Reading the interface between a minibinder and a ferredoxin subunit

The starting design is a 76-residue minibinder that lays two helices across the strands and loops of its target, the ferredoxin subunit of a non-heme iron oxygenase from Novosphingobium olei. All structures and binding effects described here are computed predictions, not measurements.

Target sequence: MAEWLDACGEDDLIAAGCLSVPVEGRLVALFRHDGSYYAMQGICTHGSATLTKGKFENGEVICPLHQGRFCVKTGEATGGPVWDDLKTYQVRAENGRILVQLG

Starting design: NRIERYAREIAPVALDFFEEDPNLSDNEKRLFADAIVNFMIYESGKISEDELSEEEIEELKRAAAEIGIEAYKRRQ

Structure prediction before any mutation:
Amino acid sequence: MAEWLDACGEDDLIAAGCLSVPVEGRLVALFRHDGSYYAMQGICTHGSATLTKGKFENGEVICPLHQGRFCVKTGEATGGPVWDDLKTYQVRAENGRILVQLG
Amino acid sequence: NRIERYAREIAPVALDFFEEDPNLSDNEKRLFADAIVNFMIYESGKISEDELSEEEIEELKRAAAEIGIEAYKRRQ
């Protein structure tokens, strides 16, 4: 069971809607959707593109490089030229902080 | 050399993150660059782990961060 690691402030994520943060040497993309939080790898699987620089709508993130679509709930590739799902992480809010579990 | 070539490919990705949060310290920017290098080697495999020693990986991290931080400062 991997440790729960501090990622960012809950208020910061609510205000931004999505954020990218380095957590223990990995880049994590965080999303708030329908009152819930989701965490996944911060870089698109198809190319070296920053997911949180892309479009985030209707529970999907759209990679800015090749318009690949990913479901933020599951990391599943849902459209475009992408074939590999994003790696997802468990996430929770505790004491005003967002925590992620990388393992 | 190939470390410099890789660093020049990674630095623009790091710069995107630096511009997203203009209040990052240089140390925080290094953490972003480190995470991007780790992704390229260990998650995506775009850089073969077998091609680089641990010392070369550390050199790559330093170079990517320096190029990205310098580029960010020029845009300010």

The binder's first helix rests against target S20, L27, S48, T50, T52 and K53. Its second helix covers target S20 to P22, G25 to L27, I43 and S48, and the following loop reaches G47. Each candidate mutates the baseline, the best design so far. Mutated residues always belong to the binder, and the partners they touch belong to the target.

The first candidate combines E20S and F32S. Binder E20 hydrogen-bonds to target T52, while F32 lies against S20, V21, P22 and L27. Predicted affinity stays about as it is, and the baseline stands. Binder S20 has no stable partner and S32 only grazes target L65. The pose changes, so this tie says little about whether the original site needs these side chains.

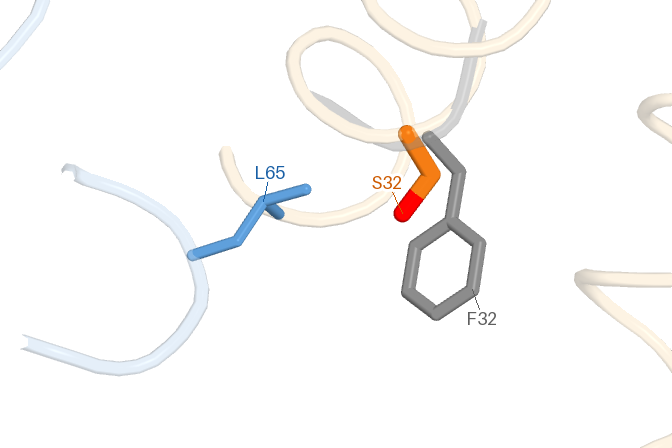
F32S near target L65, with the old binder laid onto the new pose; in close-ups the old side chain is gray, the new one orange and target residues blue. Only one of the repeated predictions is pictured each time, with dashes for its possible hydrogen bonds; some don't hold up in repeat predictions, and the text doesn't count them.

E19K reverses a charge on the first helix, where the glutamate just brushes target K53. The expected effect on affinity is detrimental. No reliable pose emerges, but a lysine near K53 could plausibly repel it.

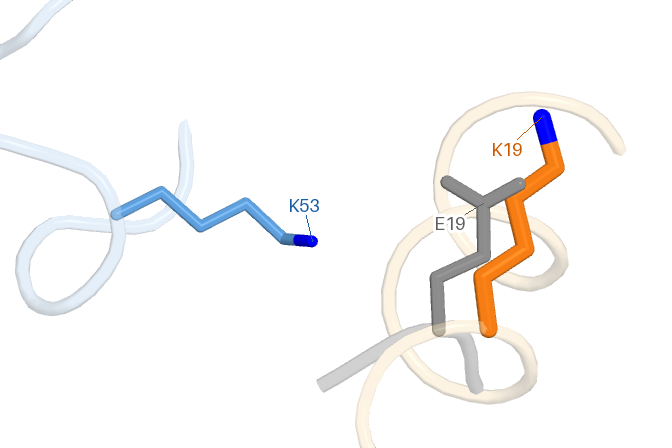
E19K beside target K53.

V13N and F17Y add polarity to the first helix, where V13 touches target S48 and F17 touches S20, L27 and T50. If both are made, the binder is predicted to bind worse. Its placement becomes uncertain; burying polar groups without good partners may be the cost.

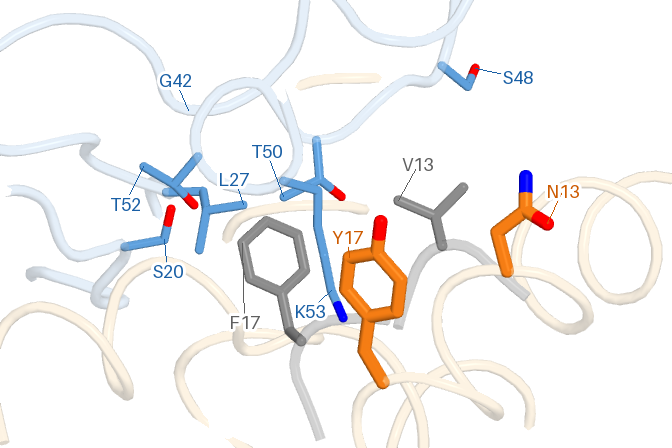
F17Y and V13N, laid onto the earlier design's pose, near target S20, L27, S48 and T50.

F17Q replaces that same ring, while N38D alters a hydrogen bond donor to the backbone of target G25. With both applied, modelled binding is reduced, and the pose is unresolved. Glutamine offers less nonpolar surface and aspartate cannot donate that bond, so either could be responsible.

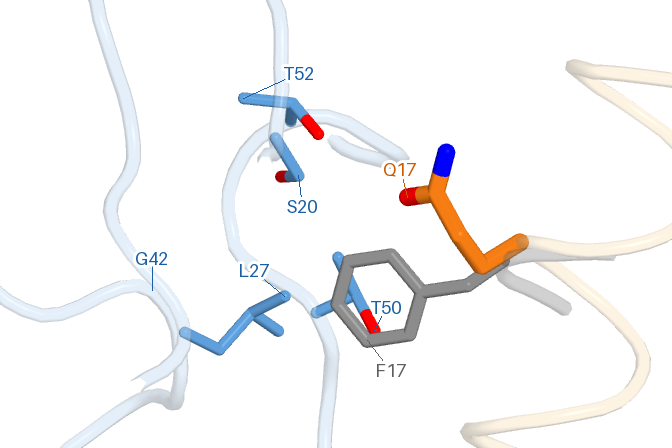
F17Q near target S20, L27 and T50.

F32L and F39L shrink the second helix's rings, which cover target S20 to P22 and L27, and target I43, respectively. Introduced into the baseline, they loosen predicted binding. With no trustworthy pose, lost packing is only a guess.

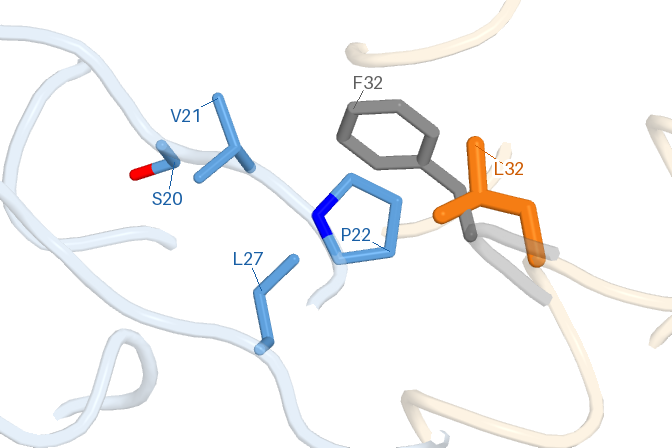
F32L near target S20, V21, P22 and L27.

Next, V13I enlarges the side chain against target S48, and F39D puts an acid in place of the ring on target I43. This variant's computed affinity is greatly increased, and it becomes the baseline. I13 keeps S48. D39 still touches I43, and adds a salt bridge to R26 and a hydrogen bond to the L27 backbone. Binder E20 also trades target T52 for a salt bridge with K53. A carboxylate seems well suited to a basic patch with exposed backbone, though I13 may share the credit.

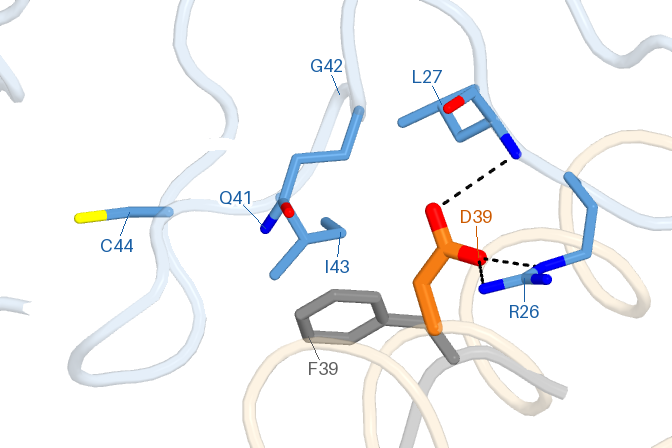
F39D among target R26, L27, G42 and I43.

E20Q and E43D alter the binder's salt bridges, from E20 to target K53 and from E43 to target R26 and K87. The pair is predicted to leave affinity roughly unchanged and is not kept. Q20 hydrogen-bonds to K53 and D43 retains both bridges, so similar polar contacts probably stand in for the old ones.

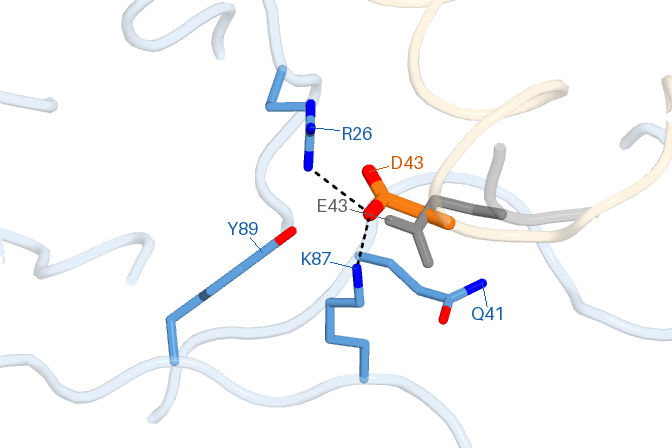
E43D with target R26, Q41 and K87.

E43N alone removes the charge facing target R26 and K87. Little effect on affinity is expected, and the baseline stays. N43 settles against target Q41 without the bridges, suggesting that they contribute little net binding, as is common for exposed ion pairs.

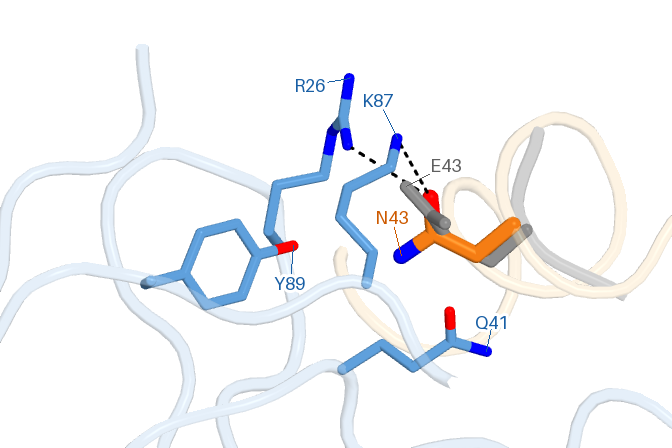
E43N with target R26, Q41 and K87.

F32Y adds a hydroxyl to the ring on target V21, P22 and L27, and A35Q lengthens a side chain tucked against P22, R26 and L27. If they are made together, the binder should bind far worse, according to the prediction. No dependable pose is found. Alanine's close quarters suggest that glutamine is crowded, although the pair does not isolate it.

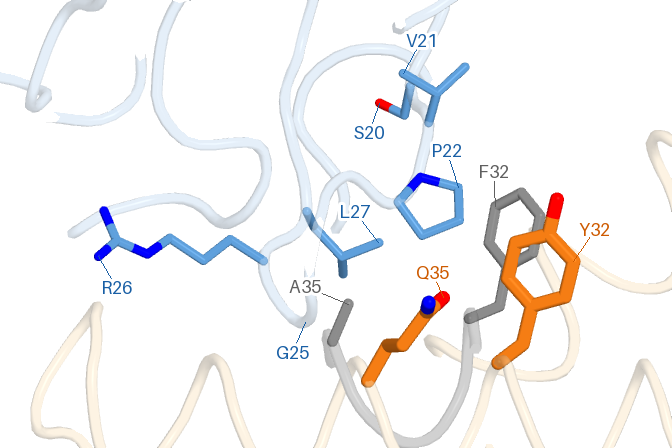
A35Q and F32Y near target V21, P22, R26 and L27.

F17L changes the ring that now touches target S20, L27, T50 and K53, and Y42Q changes a residue with no lasting contact. With these applied, predicted binding is maintained, and neither is adopted. L17 reaches the same partners and Q42 skims target R26. Nonpolar bulk at position 17 apparently suffices without aromaticity.

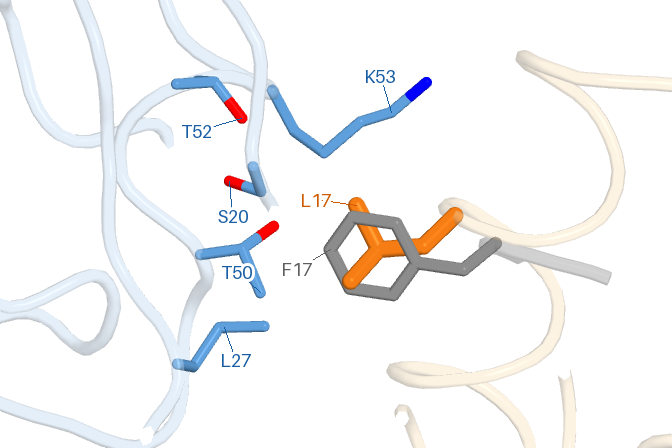
F17L against target S20, L27, T50 and K53.

E20W and E43Q replace the acids paired with target K53 and with R26 and K87. Built into the baseline, they sharply loosen modelled binding. W20 leans on target T52 and K53, and Q43 hydrogen-bonds to Q41. Since E43N loses its bridges harmlessly, tryptophan is the likelier culprit, though glutamine's extra length may matter.

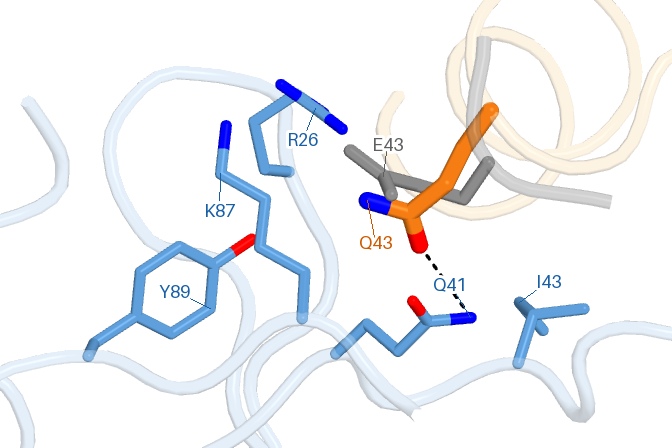
E43Q near target R26, Q41 and K87.

F32Y returns, at the ring on target V21, P22 and L27, now with K46I at a loop lysine that has no steady partner. Computed affinity is increased, and both are carried forward. Y32 keeps V21 and P22, I46 meets target G47 and S48, and binder S44 gains a hydrogen bond to target Q41. The added loop packing may help. Tyrosine is evidently acceptable, which points toward A35Q as the earlier problem.

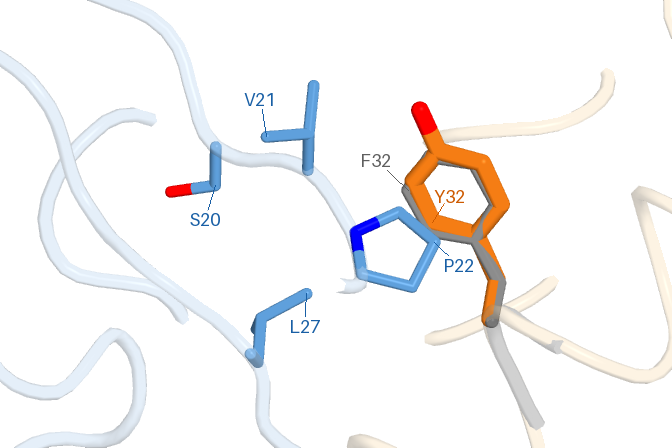
F32Y near target V21, P22 and L27.

E43N is tried on this new baseline, where the glutamate bridges to target R26 and K87 and touches Q41. It improves predicted affinity and is kept. N43 stays against Q41 and now hydrogen-bonds to target Y89, while binder D39 gains a bond to the target G42 backbone. The Y89 bond, absent in the earlier attempt, may explain why the same mutation fares differently here.

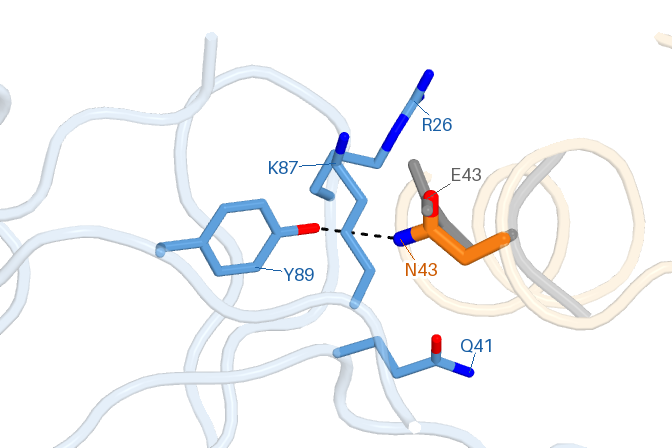
E43N with target Q41 and Y89.

F17Y revisits the ring on target S20, L27, T50 and K53, while E20R reverses the charge paired with K53. The expected effect is strongly detrimental. Y17 finds a hydrogen bond to target S20, but R20 brings positive charge close to K53. Repulsion is a reasonable explanation, although both candidates containing Y17 lose ground.

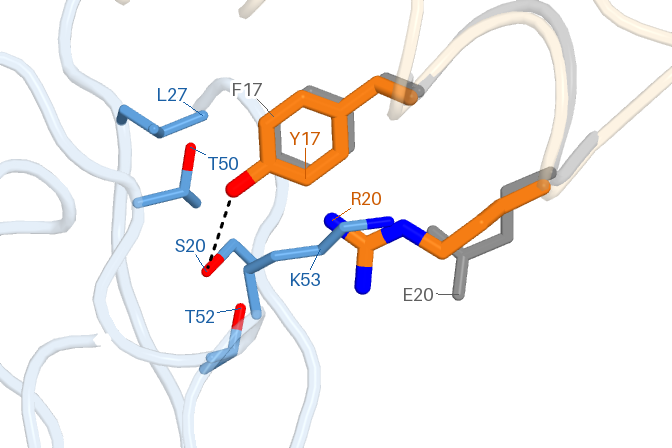
F17Y and E20R near target S20, L27, T50 and K53.

E20T shortens the partner of target K53, and D39F restores the original ring where aspartate bonds to the backbone of target L27 and G42. With these changes, the binder is predicted to bind much worse. The pose cannot be pinned down, but phenylalanine cannot make those bonds and threonine cannot form a salt bridge.

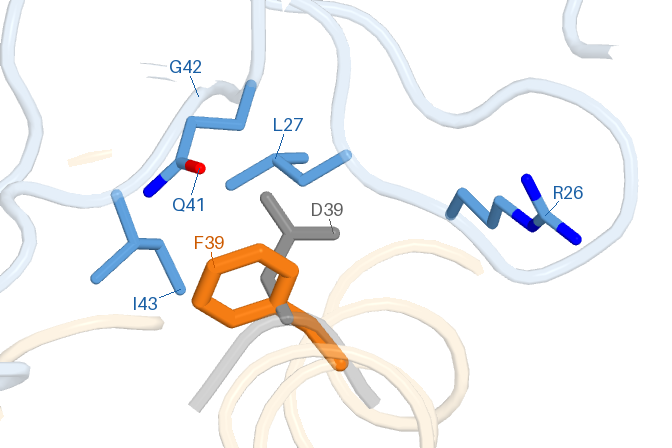
D39F near target R26, L27, G42 and I43.

D39N neutralizes that aspartate, and I46R replaces the isoleucine on target G47. With both applied, modelled binding is greatly reduced. N39 keeps the L27 bond but loses G42, and R46 hardly reaches G47. Binder N43 and S44 also lose their bonds to target Y89 and Q41, suggesting a wider disturbance that either mutation could cause.

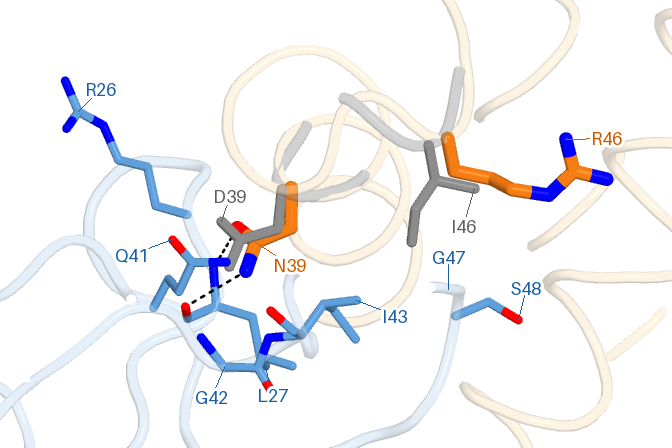
D39N and I46R near target L27, G42, I43 and G47.

E9H changes a first-helix glutamate that touches and hydrogen-bonds to target S48. It preserves predicted binding and is not adopted. Histidine keeps the hydrogen bond, so the charge seems dispensable.

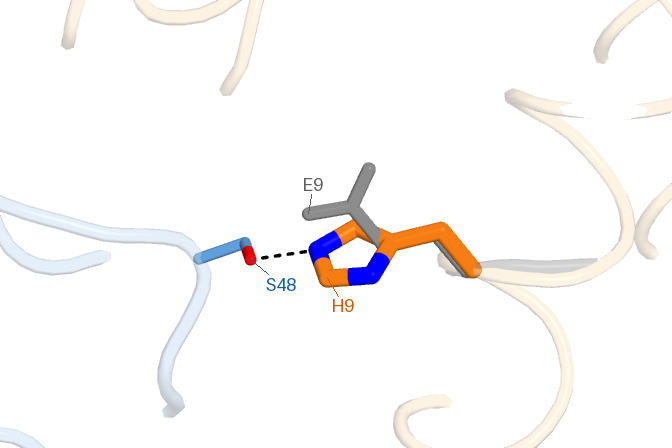
E9H beside target S48.

Y32W enlarges the ring on target V21 and P22, while D39N again alters the partner of the L27 and G42 backbone. Computed affinity is much decreased relative to the baseline. W32 spreads onto target S20 and L27, but binder L31 loses P22, and N39 keeps only its G42 bond. Both D39N candidates shed a backbone bond and fall steeply, which implicates the carboxylate without isolating it.

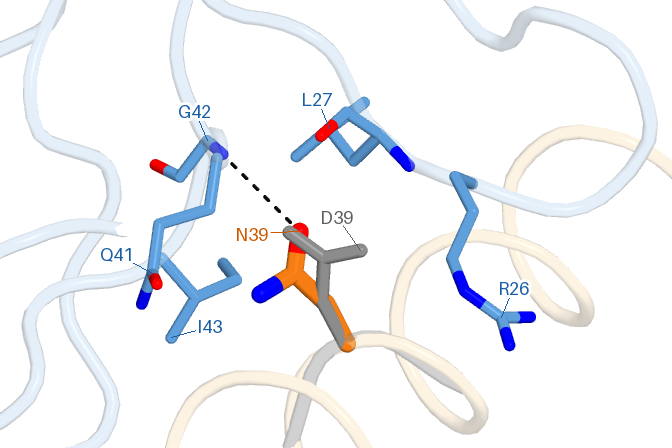
D39N near target L27, G42 and I43.

The best design carries V13I, F32Y, F39D, E43N and K46I. Its modelled interface is confident, and it is predicted to bind far better than the start.

Final design: NRIERYAREIAPIALDFFEEDPNLSDNEKRLYADAIVNDMIYNSGIISEDELSEEEIEELKRAAAEIGIEAYKRRQ

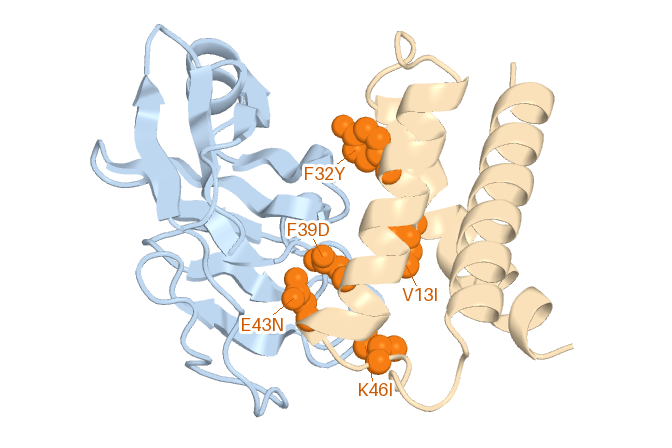
The final complex, with the target pale blue, the binder pale orange and side chains that differ from the start as orange spheres.

For this target, the predictions favor a nonpolar core beside a precise polar network. The core uses phenylalanine or leucine at binder position 17 against target L27 and T50, L31 and a phenylalanine or tyrosine at 32 over P22, and a small alanine at 35. Isoleucines at 13 and 46 suit the target's G47 and S48 loop, with a hydrogen-bonding residue at 9 alongside.

On the polar side, they favor aspartate at binder position 39 against the target's L27 and G42 backbone, N38 toward G25, and N43 and S44 toward Y89 and Q41. Glutamate or glutamine at binder position 20 suits target K53. They disfavor positive charge near K53, tryptophan at 20, polar groups at 17, bulk at 35 and replacing D39, although most of these warnings come from paired mutations.